The surface this nanobody covers is almost entirely helical: a hydrophobic patch next to a helix lined with lysines, a glutamate and other polar side chains. It belongs to a PadR family transcriptional regulator from unclassified Theionarchaea. Every structure and binding outcome here comes from computation, and none has been measured.

Target: MRNEETGGDPKFEKNLISGIISLILLAITEKSKEPLYGYRIWKEMEARENGKVSLKQGTIYPVLRTLQKEGLLESEIRASESGPARKYYWITAKGKGTLKIWKESWYNTRDFVESILGGETHE

Starting nanobody: QVQLQESGGGLVQAGGSLRLSCAASGSIFISNAMGWYRQAPGKEREFVAAISWRGTTAYADSVKGRFTISRDNAKNTVYLQMNSLKPEDTAVYYCAVWPLFRPEVEYWGQGTQVTVSS

Predicted starting complex, target first:
Amino acid sequence: MRNEETGGDPKFEKNLISGIISLILLAITEKSKEPLYGYRIWKEMEARENGKVSLKQGTIYPVLRTLQKEGLLESEIRASESGPARKYYWITAKGKGTLKIWKESWYNTRDFVESILGGETHE
Amino acid sequence: QVQLQESGGGLVQAGGSLRLSCAASGSIFISNAMGWYRQAPGKEREFVAAISWRGTTAYADSVKGRFTISRDNAKNTVYLQMNSLKPEDTAVYYCAVWPLFRPEVEYWGQGTQVTVSS
């Protein structure tokens, strides 16, 4: 069903991706020992997508902005000697706490969905 | 359509305690987090605490050690035990429910006033 989204409801695909992106972006920043700018965060996501990223690079910036607005990330504009300034992001204490809850929620949600779709006990 | 009803706010002297409750009605998925924000006069609404269905908690640094969040899943109710209250804890406290993997609160309560006098 999810794979059939190619002929299905674009709103459903957008909503699903949006939720997964927030979790993924926050997790990428938490794993990093240093602040990351948007393109670098995108590259980390791309590296884990079996060589193929289905999302455009520009899709992540509204999500990063929201994560920063809600206090899960902080950001700082850093000057570049030879190019445009870049906005760097890093996870906050609130972000780390939230990520802990989101990881738990992800596994619980996955287990719930699998119990309906064809997990071990199926029905 | 989740409806949130806070209770337990009031006036208390510094050093005192209050317990806030928030009962949720309507459909809440077990993956949703519940928690509290607060808004002091002239300030932006700020995160206080959150708890997952399974009891995982997160706290703002300003309240760690003094506030304890808990929940009763059978009643769809979240609690905030506030001890060692300080005048700077004075705010309207809002119950909040987060959707799956979104940083923005999906449902807000009406808020309950907590006033801590010196």

Numbering is sequential along each chain, with no antibody scheme. The nanobody's CDR3 sets F101 and P103 against the hydrophobic patch, CDR2 lies along the target helix bearing K100, I101 and E104, and framework residues Y37 and F47 meet target K94. Each round mutates the baseline, the best design so far.

The first round is L100->T in CDR3, where the leucine rests against target S105. The predicted outcome for target engagement is essentially no change, so the baseline stands. Threonine only grazes target W102 and S105, suggesting that the leucine's bulk contributes little.

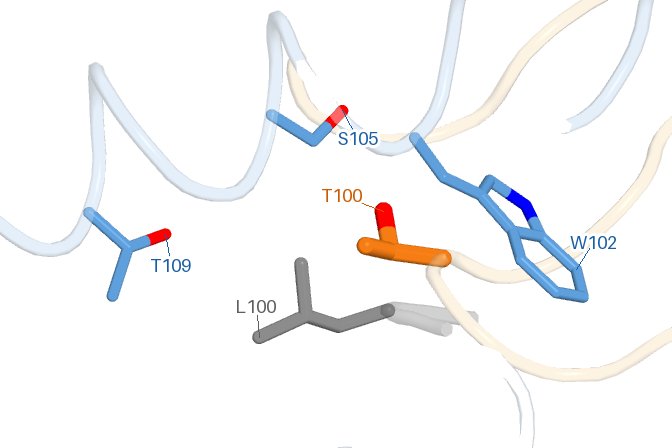
L100->T near target W102, S105 and T109, with the old side chain gray, the new one orange and target residues blue. Each close-up shows one of several predicted models, with close polar atoms joined by dashes; the text follows the consensus of the predictions, so the two can differ.

Next is E104->H, at the nanobody's own E104, which lies against target T66 and the like-charged E70. If you make this mutation, predicted binding goes down, and it is dropped. Histidine still meets E70 but loses T66, and nanobody S52 comes off target I101. The lost packing may outweigh any relief from charge repulsion.

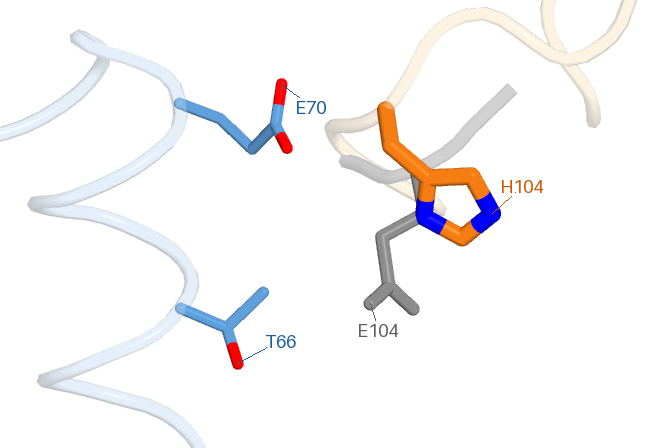
E104->H with target T66 and E70.

R54->G alters a CDR2 arginine that leans on target E104 and N108 and hydrogen-bonds to the latter. Predicted affinity turns out higher, making this the new baseline. Glycine only brushes target E104, while the nanobody's E104 no longer crowds the charge of target E70. Perhaps the loop settles better without a side chain here, or benefits from backbone angles that glycine adopts easily.

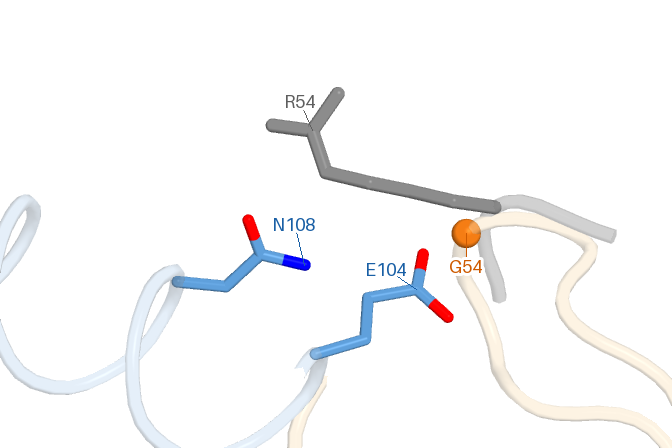
R54->G with target E104 and N108.

P103->G replaces the CDR3 proline nestled among target L67, E70, L72 and W102. Engineered into the baseline, it is predicted to loosen binding greatly and is discarded. No reliable binding pose emerges. Proline probably both fills this largely nonpolar spot and stiffens the loop, and glycine does neither.

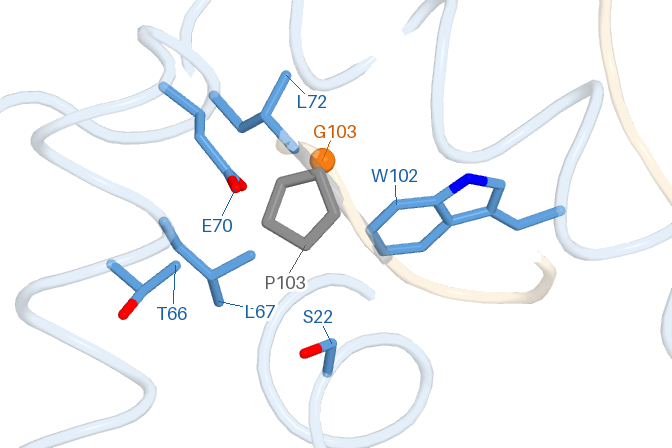
P103->G with target S22, T66, L67, E70, L72 and W102.

T57->Y changes a CDR2 residue whose backbone hydrogen-bonds to target K100. In silico, it should leave affinity about the same, so threonine stays. Tyrosine keeps the bond, which needs no particular side chain, and neighboring T56 gains packing against target E104 without evident benefit.

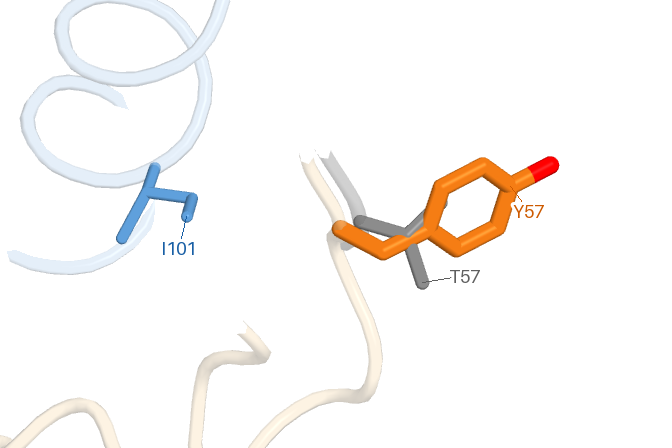
T57->Y with target I101.

P103->S returns to the proline that contacts target L67, E70, L72 and W102. The computed outcome is a large loss, and the baseline keeps proline. Again the complex cannot be placed with confidence. A small polar side chain apparently replaces the rigid, nonpolar ring no better than glycine does.

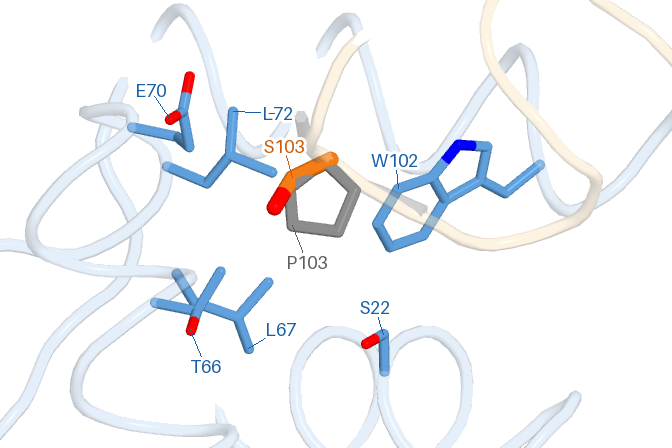
P103->S with target S22, T66, L67, E70, L72 and W102.

G54->N puts an amide where the baseline's glycine skims target E104. Make this change and predicted binding drops sharply, so it is not kept. Asparagine does hydrogen-bond to target E104, so the contacts alone don't explain the drop. As with arginine, accommodating the side chain may cost more than its bond returns.

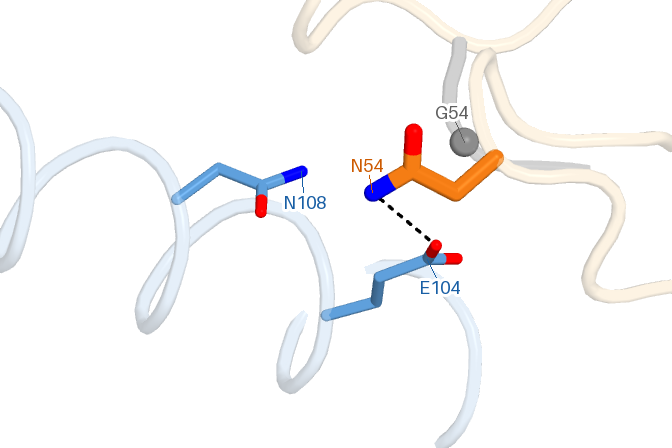
G54->N with target E104 and N108.

I30->Y is in CDR1, where the isoleucine has no consistent contact with the target. Modelled affinity comes out about level, and the baseline is unchanged. Tyrosine just reaches target F112, probably too glancingly to matter.

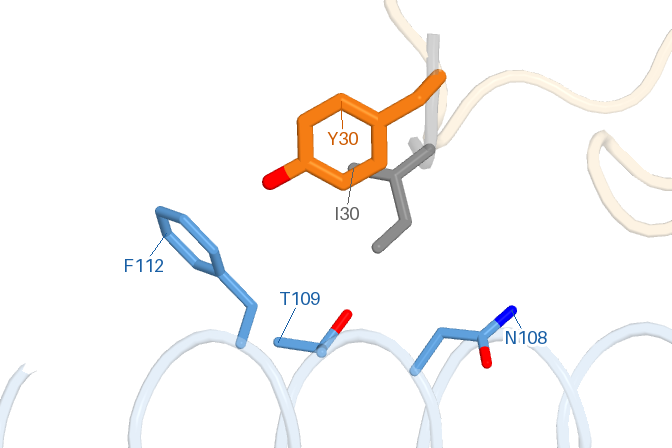
I30->Y with target N108, T109 and F112.

I51->Y swaps a CDR2 isoleucine that makes only faint contact with target I101. Built into the baseline, the mutation is predicted to weaken binding severely and is left out. The model finds no convincing pose. This position usually points into a nanobody's core, so a bulky ring could distort the support under CDR2.

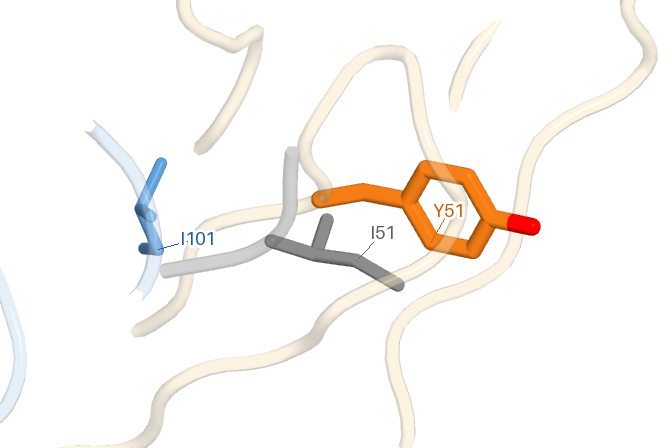
I51->Y with target I101.

T57->V revisits the threonine whose backbone bonds to target K100. By the calculation, affinity should hardly move, and the baseline holds. Valine loses the hydrogen bond and only lightly touches K100, so neither that bond nor the side chain's identity seems to matter much.

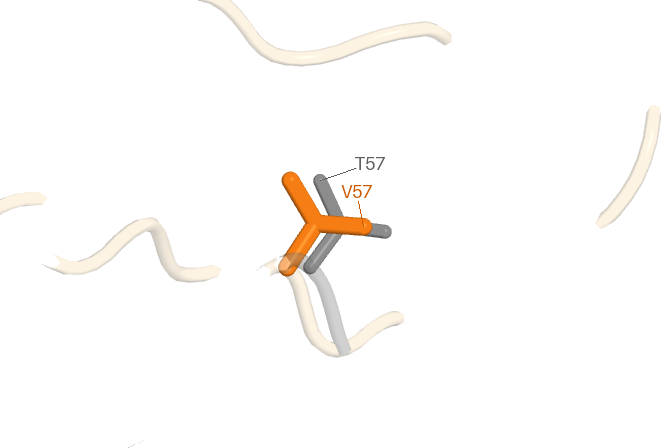
T57->V, with no target residue near enough to draw.

A58->G removes the CDR2 methyl group that sits against target G97. The predicted result for engagement is a loss, so alanine remains. Glycine gives up that contact and merely grazes target I101, and a new hydrogen bond from nanobody R102 to the backbone of target S18 does not compensate. Target G97 has no side chain, which likely leaves a hollow for the binder to fill.

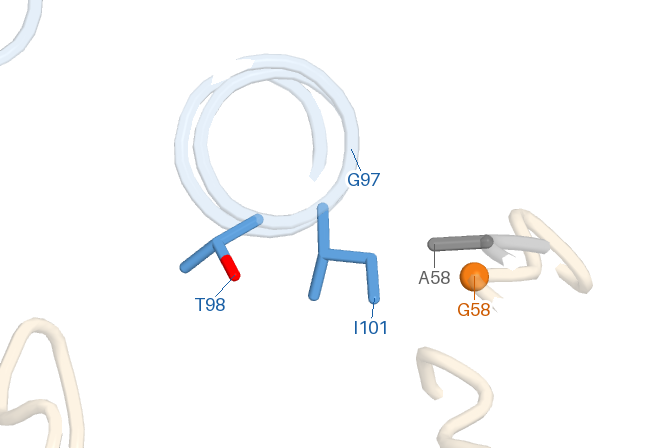
A58->G with target G97, T98 and I101.

G54->D places an acid at the glycine that lightly touches target E104. If you introduce it, expected binding falls steeply, and glycine is retained. Aspartate presses against the like-charged target E104, the hydrogen bonds from nanobody S52 and T56 to that glutamate vanish, and so does the one from Y37 to target K94. Repulsion plausibly contributes, but neutral asparagine also fares badly and even arginine trails glycine, pointing to a general cost of side chains here.

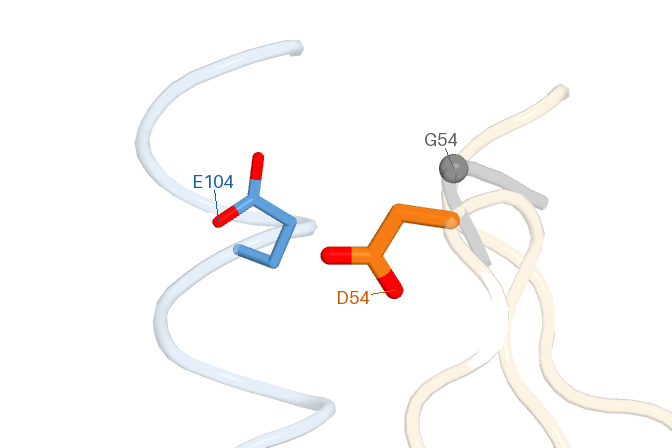
G54->D with target E104.

A58->N mutates the alanine resting on target G97. Computed affinity turns out higher, and this joins R54->G in the baseline. Asparagine keeps the G97 contact and hydrogen-bonds to target T98 and the backbone of target K94, while nanobody T57 loses its seemingly dispensable bond to K100. The amide appears to fill the hollow and satisfy the polar groups around it, consistent with the order of glycine, then alanine, then asparagine.

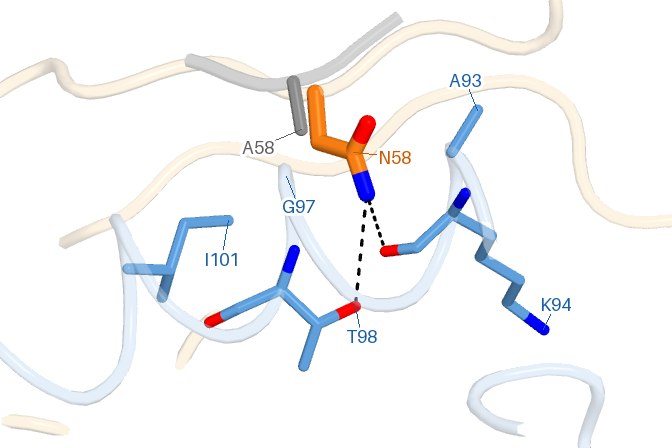
A58->N with target A93, K94, G97, T98 and I101.

G55->S changes a CDR2 glycine at the fringe of target E104. Added to the baseline, it is predicted to roughly preserve binding and is not carried forward. Serine makes the same marginal contact, suggesting room for a small side chain but nothing to gain from it.

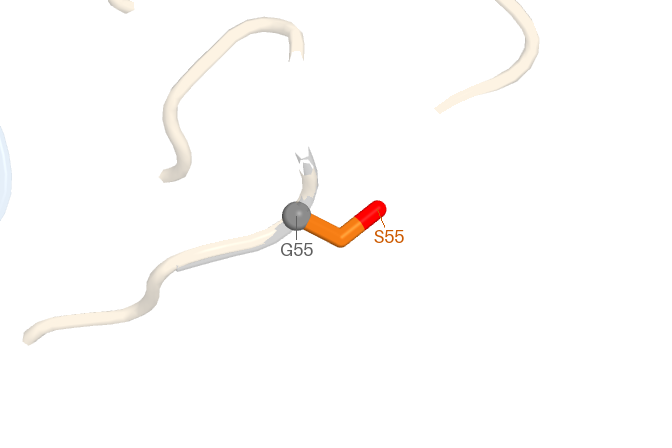
G55->S, with no target residue within drawing range.

N32->D alters a CDR1 asparagine that has no lasting contact with the target. In silico, it should lower affinity, so the baseline stays. Aspartate makes no stable contact either, leaving the loss unexplained by the interface.

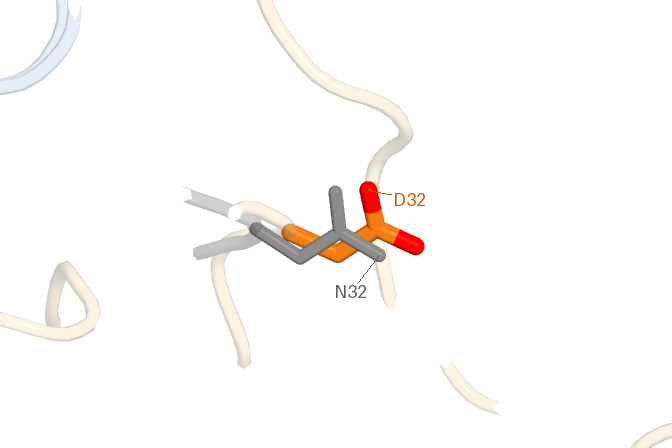
N32->D, with no target residue close enough to show.

The best design overall is R54->G/A58->N, predicted to bind far better than the starting nanobody, with moderate confidence in its modelled interface.

Final nanobody: QVQLQESGGGLVQAGGSLRLSCAASGSIFISNAMGWYRQAPGKEREFVAAISWGGTTNYADSVKGRFTISRDNAKNTVYLQMNSLKPEDTAVYYCAVWPLFRPEVEYWGQGTQVTVSS

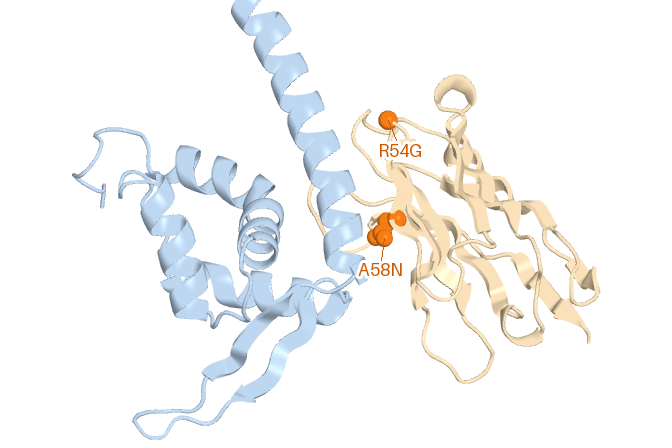
The whole final complex, with the target pale blue, the nanobody pale orange and side chains that differ from the start as orange spheres.

On the hydrophobic patch, the predictions favor a rigid, nonpolar proline at nanobody position 103, against target L67, L72 and W102. Beside it, nanobody F101 covers target I20, L23, W102 and W106, although it is never varied. At nanobody position 104, glutamate is preferred to histidine despite the nearby target E70.

Along the polar helix, they favor asparagine at nanobody position 58, lying over target G97 and bonding to K94 and T98, and glycine at 54, whose backbone bonds to target E104 in the final model. The hydroxyls of nanobody S52 and T56 also engage that glutamate, and Y37 and F47 hold target K94, though none of these is tested directly. Nanobody positions 30, 55, 57 and 100 tolerate the substitutions tried. The changes to avoid, by these predictions, are a side chain at 54 (especially asparagine or aspartate), glycine or serine at 103, tyrosine at 51, glycine at 58 and aspartate at 32.